# Reading a minibinder's interface with an HNH endonuclease

The starting design is a helical minibinder of 75 residues, modelled against an HNH endonuclease from Actinomycetota. All structures and binding effects described here are predicted by computation, and none has been measured.

Target sequence: MDGAGGVTDVLARIRAGRPAPAQAGERCEMCAEPIADQHQHVVNVEGRQLMCVCRGCYLLFTGTEAELRYRAVPDRYLAFDDFSLDRPLWEALQIPVGLAFFFHNSAMDRTVAFYPGPAGATESELDLSAWSDLRAADPRVDMPAADTEALLVRVAADHSAPRAYLLPIDACYEFVGRLRMLWRGFDGGQDVRSYIDEFFELLDARSRRVERP

Starting binder sequence: KIKLPKEAYKIIRNPDDAMMMYFLFYGEDITPEIEEELKEFYEENIAGEEFDEEDYERLDGWWNSYVDRYMRRYR

Predicted starting complex, target first:
């Protein structure tokens, strides 16, 4: 099960069938070789940039761990069983929606939060005290690798059964981008709701479960 | 009646934004009644306030450019 494409990759493969040929193909941002529509990424740590790369360039940054300017985005998915989050703790994070991604940026040496909104992925300055409380409540919050993995948290309005996952940062941005696209125009929330539900169903199927410590 | 977290006020620039934030916060469909309540919420709490665009949380330009490029592949 490990090593299979990510949840968003599976969704895209099921839905798309064939790549759209009308655009020039993607090219590796490091060596300029043509790459498939489904491809891997590296992070430019200081620039906070995702770069589309070919397999060859990707592998350069999985095996040279001492050099940290670029890091290969892994393909690891975990689900955190019985995640510890209550209403006061979530409210203290001041996220204005029911889901957010949290990741540590090593160049800034701080954790940042992103959440979906009308302008796309919205970055919020994270309250360090609230974040510290979250880490104390559930130490699995620290499992995501810096720069390349994120903690995804989903909370219902009634705060019942919060859900948390570790997933690659590129999957996070694909998810937010899809939400933004689906909200366009009048359509309301129905397509977005269906996509969110499907995403989390696929995420649950893809993720290894991690028990509370 | 309708409540949104205070951080949402910084992001809402029109009634459609308010509907999106409501949906993302509550997970509820936007009925015509909720739409009218959100228009009233917007007019009462947000419209007419001056926005300093530097006070908005900055949309990360490269992340949104990446997302736009990615989404073109699935059109």

The binder rests mainly on two helices. In helix 2, M20, M21, F23 and L24 cover a largely nonpolar target surface that includes P96, V97, P118, W183 and V192. In helix 4, W63, Y66 and V67 gather around target Y173, while D60 and R69 form salt bridges. Each round alters the working design, meaning the best variant so far.

## Round 1: F23I and R75M

Binder F23, in helix 2, lies against target W183, V192 and R193, while the terminal R75 has no stable partner. Together the substitutions make predicted binding far worse, and the starting design stays.

No reliable bound pose emerges. Isoleucine may cover this patch less well than a flat ring, but its effect cannot be separated from that of R75M.

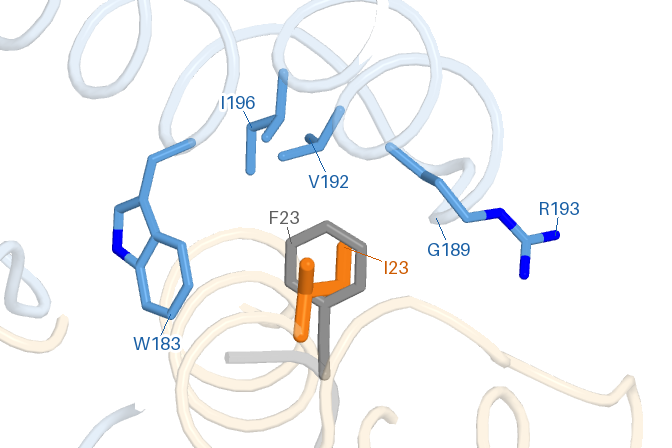
F23I is shown with the old side chain in gray, the new one in orange, and target residues including W183, V192 and R193 in blue. Only one of the repeated predictions is pictured each time, with dashes for its possible hydrogen bonds; the text follows the consensus of the predictions, so the two can differ.

## Round 2: Y26W and Y70L

Binder Y26, in helix 2, grazes target A157, and Y70, in helix 4, rests on target E174. Computed against the working design, the pair is strongly negative for binding and is dropped.

The binder can no longer be placed with confidence. Either extra bulk at position 26 or the missing ring at 70 could be responsible.

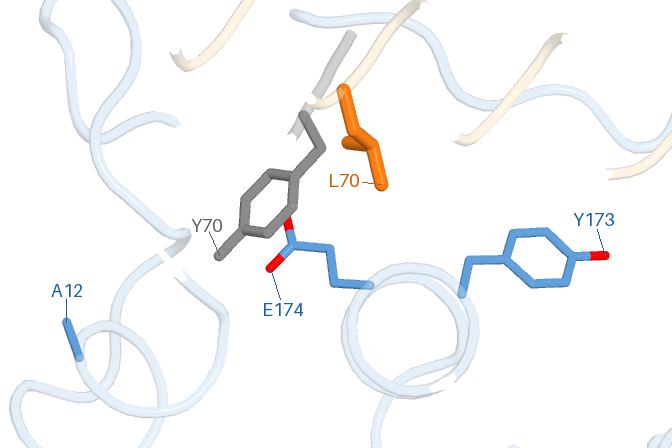
Y70L is shown with target A12, Y173 and E174.

## Round 3: E28A

Binder E28, in the loop after helix 2, only brushes target R193. E28A is predicted to impair binding severely and is not kept.

There is no dependable pose, and so light a contact hardly explains the loss. Perhaps the negative charge helps position the loop, whose G27 and D29 both engage target R193.

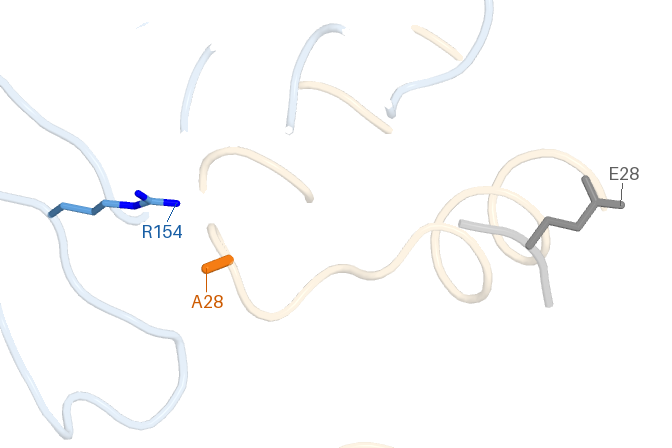
E28A is shown with target R154, the old binder laid onto the new pose.

## Round 4: F25A and D55E

Binder F25, in helix 2, leans on target V97, while D55, in helix 4, makes no lasting contact. The pair makes the binder's predicted binding better, and both substitutions enter the working design.

A25 lightly touches target P96, V97, G98 and A157, and E55 still has no partner. Binder L59 gains a backbone hydrogen bond with target E123, and binder N64 bonds to the backbone of target A121, although the salt bridge from binder D60 to target R48 is among the losses. The binder may be settling more closely along the target's strand, but neither substitution can be credited alone.

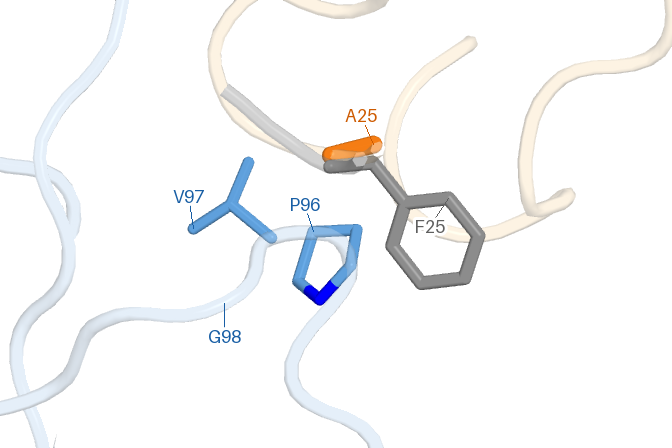
F25A is shown with target P96, V97 and G98.

## Round 5: Y56K and Y74Q

Binder Y56, in helix 4, just reaches target A119, and Y74, in the tail, lies against target R178. The computed outcome is strongly negative for binding, so neither is kept.

No trustworthy pose remains. Both substitutions trade a ring for a flexible polar chain, and lysine also adds positive charge, so lost packing or altered charge could be the cause.

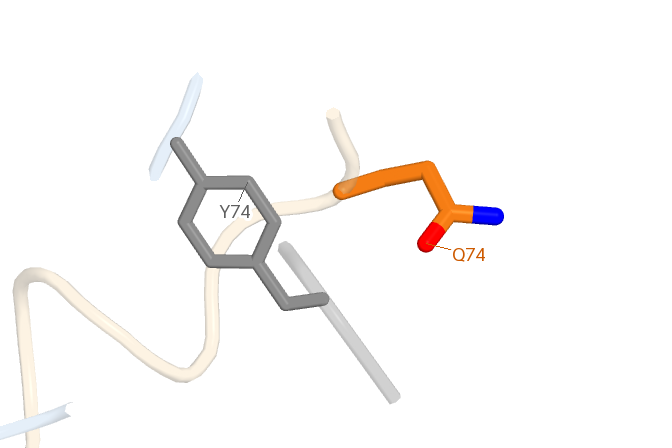
Y74Q is shown with the old binder laid onto the new pose and no target residue near enough to draw.

## Round 6: M19L and W63F

Binder M19, in helix 2, skims target W183, while W63, in helix 4, sits against target F114, A121 and Y173. The pair is expected to impair binding greatly and is set aside.

The pose is too uncertain for contacts to explain why. Both swaps preserve nonpolar character, suggesting that chemical similarity does not guarantee the same fit.

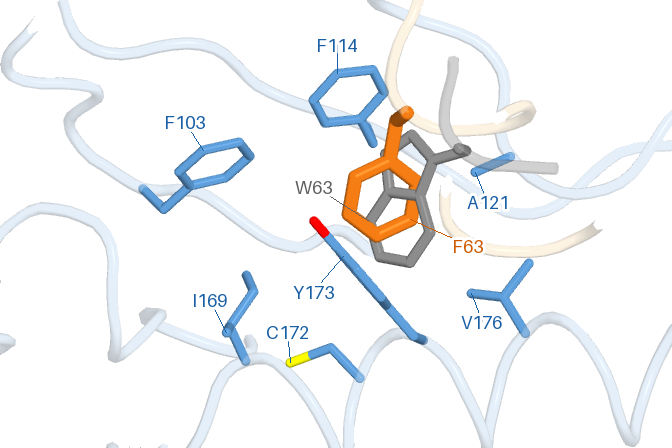
W63F is shown with target residues including F103, F114, A121 and Y173.

## Round 7: D60N and R73L

Binder D60, in helix 4, now rests on target A119, and R73, in the tail, on target E26. These substitutions make modelled binding better, and both are carried forward.

N60 keeps its contact with target A119 and adds packing and a hydrogen bond with target T122. L73 only grazes target E26, which gains a salt bridge with binder R69. Asparagine's side chain can donate a hydrogen bond where charged aspartate cannot, which may suit this site, though R73L could also contribute.

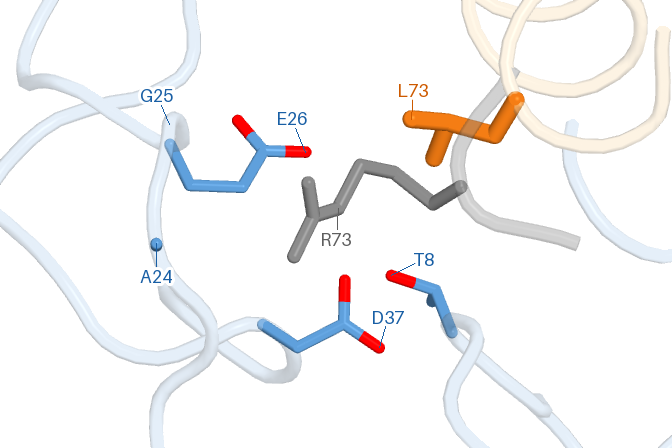
R73L is shown with target residues including G25, E26 and D37.

## Round 8: M21Y

Binder M21, in helix 2, nestles among target P96, V97 and P118. Computed against the working design, M21Y is strongly negative for binding, and methionine stays.

Of those three partners, Y21 retains only P96. Despite new polar contacts near the binder's tail, binder D16 loses its hydrogen bond to target W183, and binder I11 leaves target Y115. The rigid ring probably fits poorly in a space that flexible methionine can follow.

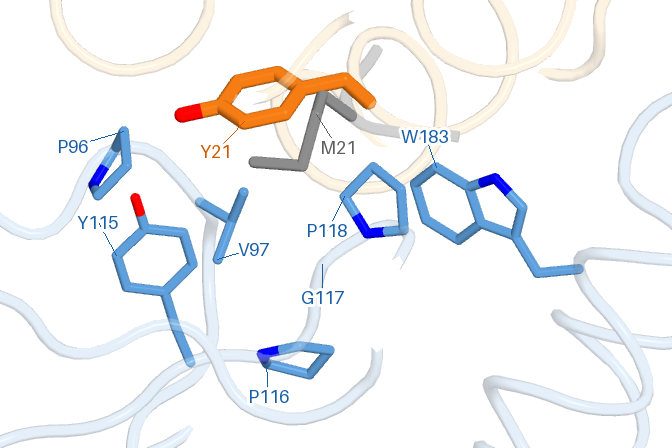
M21Y is shown with target residues including P96, V97, Y115 and P118.

## Round 9: M20L and R69Q

Binder M20, in helix 2, spans target G117, P118 and W183. Binder R69, in helix 4, forms a salt bridge with target E26 and touches target C52. The pair is predicted to impair binding and is dropped.

L20 reaches only target W183, while Q69 contacts target Q49 and bonds to the backbone of target L50. Leucine's shorter reach and the lost charge pair are both plausible costs.

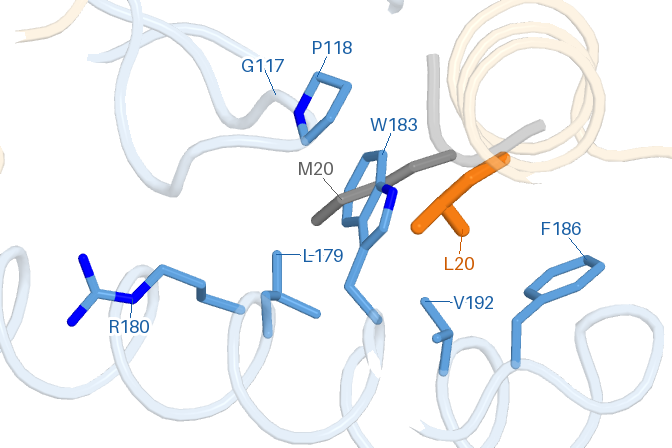
M20L is shown with target residues including G117, P118 and W183.

## Round 10: M20S and R69V

Binder M20 again starts against target G117, P118 and W183, and binder R69 against target E26 and C52. This pair makes predicted binding far worse, leaving the working design unchanged.

No convincing pose is found. Serine offers little nonpolar surface and valine cannot form a salt bridge, so the pair may remove more of the interface than the previous one.

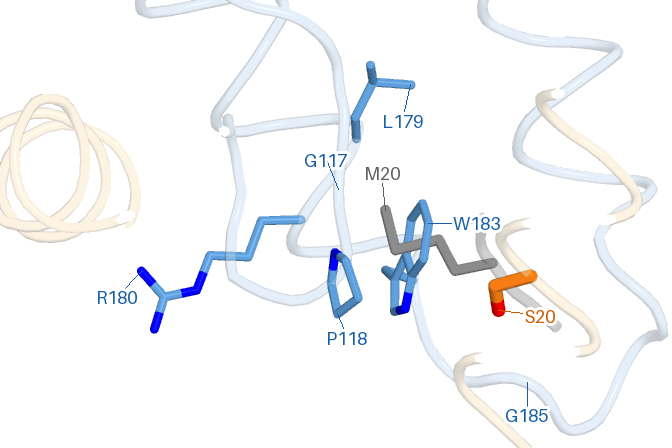
M20S is shown with target residues including P118, R180 and W183.

## Round 11: P5Q and E28D

Both binder positions are in loops: P5 sits on target P96, and E28 brushes target R193. The computed result is strongly negative for binding, and neither is retained.

The binder's placement becomes uncertain. Glutamine lacks proline's rigidity, and aspartate holds the same charge on a shorter chain, so either might disturb a loop.

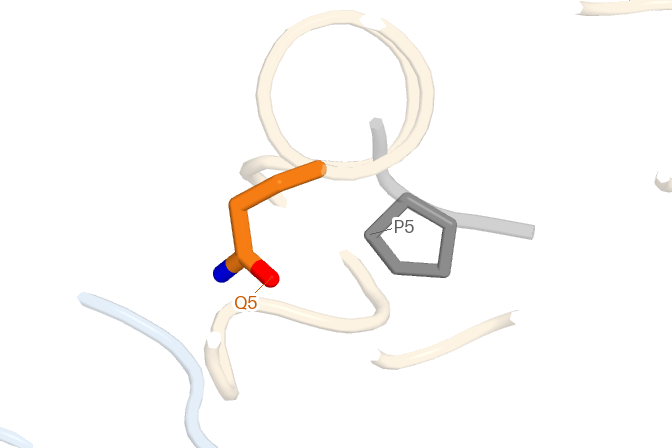
P5Q is shown with the old binder laid onto the new pose and no target residue within drawing range.

## Round 12: M21Y and R58P

Binder M21 contacts target P96, V97 and P118, while R58, in helix 4, forms a salt bridge with target E125. The pair is expected to impair binding severely and is discarded.

There is no reliable pose to inspect. M21Y alone carries a large predicted penalty in round 8, so this says little about R58P, even though proline cannot keep the salt bridge.

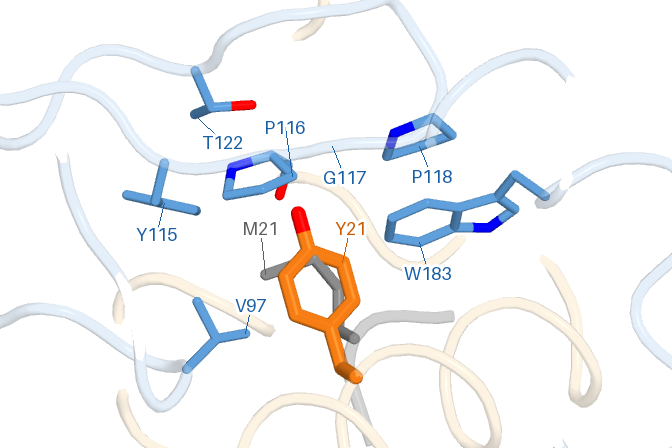
M21Y is shown with target residues including V97, P118 and W183.

## Round 13: L59W and S65Y

In helix 4, binder L59 shares a backbone hydrogen bond with target E123, and S65 has no consistent partner. The substitutions make modelled binding far worse and are not kept.

W59 preserves the bond and adds packing against target E123 and E125, while Y65 finds no steady contact. However, binder R58 loses its salt bridge to target E125, and binder W62 and W63 lose some packing. The added bulk may displace more useful interactions than it supplies.

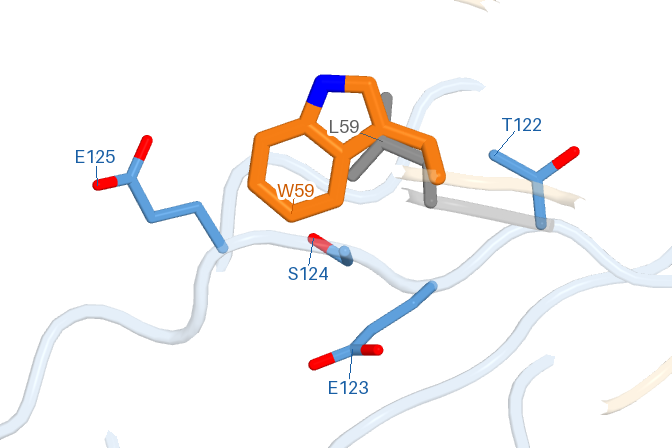
L59W is shown with target T122, E123, S124 and E125.

## Round 14: N60W

Binder N60 lies against target A119 and T122 and hydrogen-bonds to the latter. Computed against the working design, N60W is negative for binding, so asparagine stays.

W60 touches only target A119, and binder Y66 loses a hydrogen bond to target E174. This single substitution supports the inference that a compact amide able to bond with target T122 suits the position.

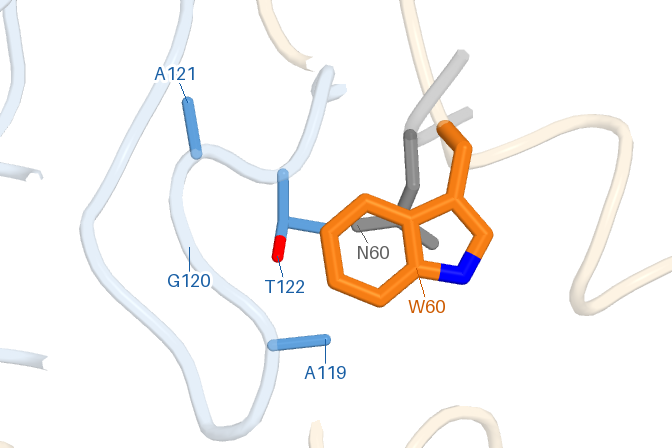
N60W is shown with target A119, G120, A121 and T122.

## Round 15: W63P

Binder W63, in helix 4, now rests against target R48, F103 and Y173. W63P is predicted to improve binding and joins the working design.

P63 sits on target A121 and E123. Binder N64 gains contact with target G120 and a hydrogen bond to the backbone of target A119, while some packing elsewhere is lost. Proline usually disrupts helices, but here its compact ring may let this segment approach the target's strand. That would fit round 6, where phenylalanine is still bulky, although M19L clouds the comparison.

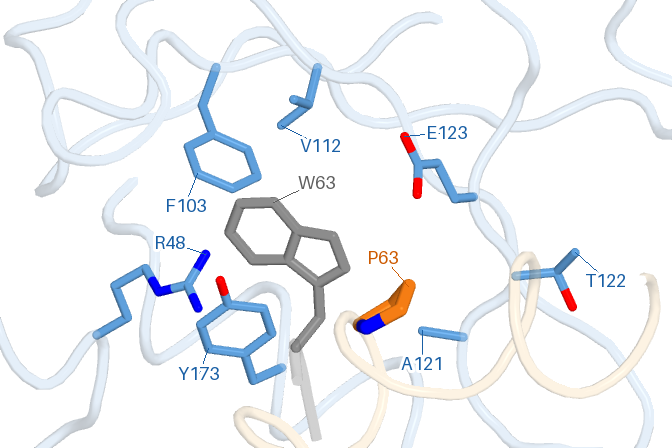
W63P is shown with target residues including F103, A121, E123 and Y173.

## The final design and what the target favors

The best design overall carries F25A, D55E, D60N, W63P and R73L, and its predicted binding is far better than the starting design's.

Final binder sequence: KIKLPKEAYKIIRNPDDAMMMYFLAYGEDITPEIEEELKEFYEENIAGEEFDEEEYERLNGWPNSYVDRYMRLYR

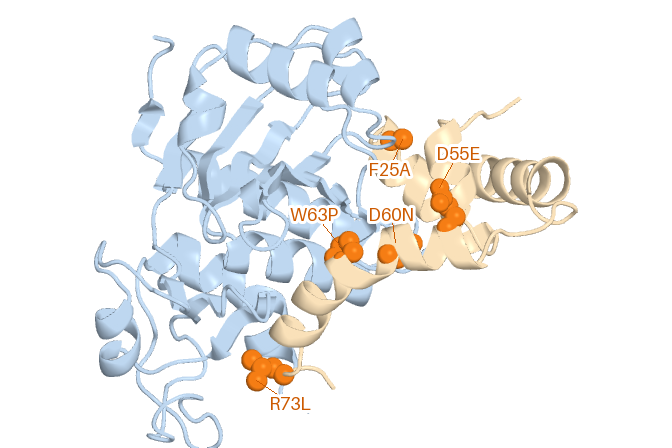
The final complex is shown with the target in pale blue, the binder in pale orange, and side chains that differ from the start as orange spheres.

The predictions favor a nonpolar face on binder helix 2: flexible methionines at 20 and 21 around target P118, leucine at 24 beside target V97, and probably an aromatic ring at 23 against target W183 and V192. Alanine suffices at 25. In the following loop, they favor acidic E28 and D29 near target R193.

On helix 4, they favor a close fit to target residues A119 to E123, using the backbone of binder L59, small amides at 60 and 64, and proline at 63. Binder Y66, V67 and Y70 cover target Y173, while binder R58, D68, R69 and R72 pair with target E125, R180, E29 and E26, respectively.

The clearest things to avoid are tyrosine at binder position 21, alanine at 28 and tryptophan at 60, each unfavorable on its own. Shortening M20, enlarging L59 and removing the rings at 23, 70 or 74 also look risky in the predictions, though that evidence comes only from paired substitutions.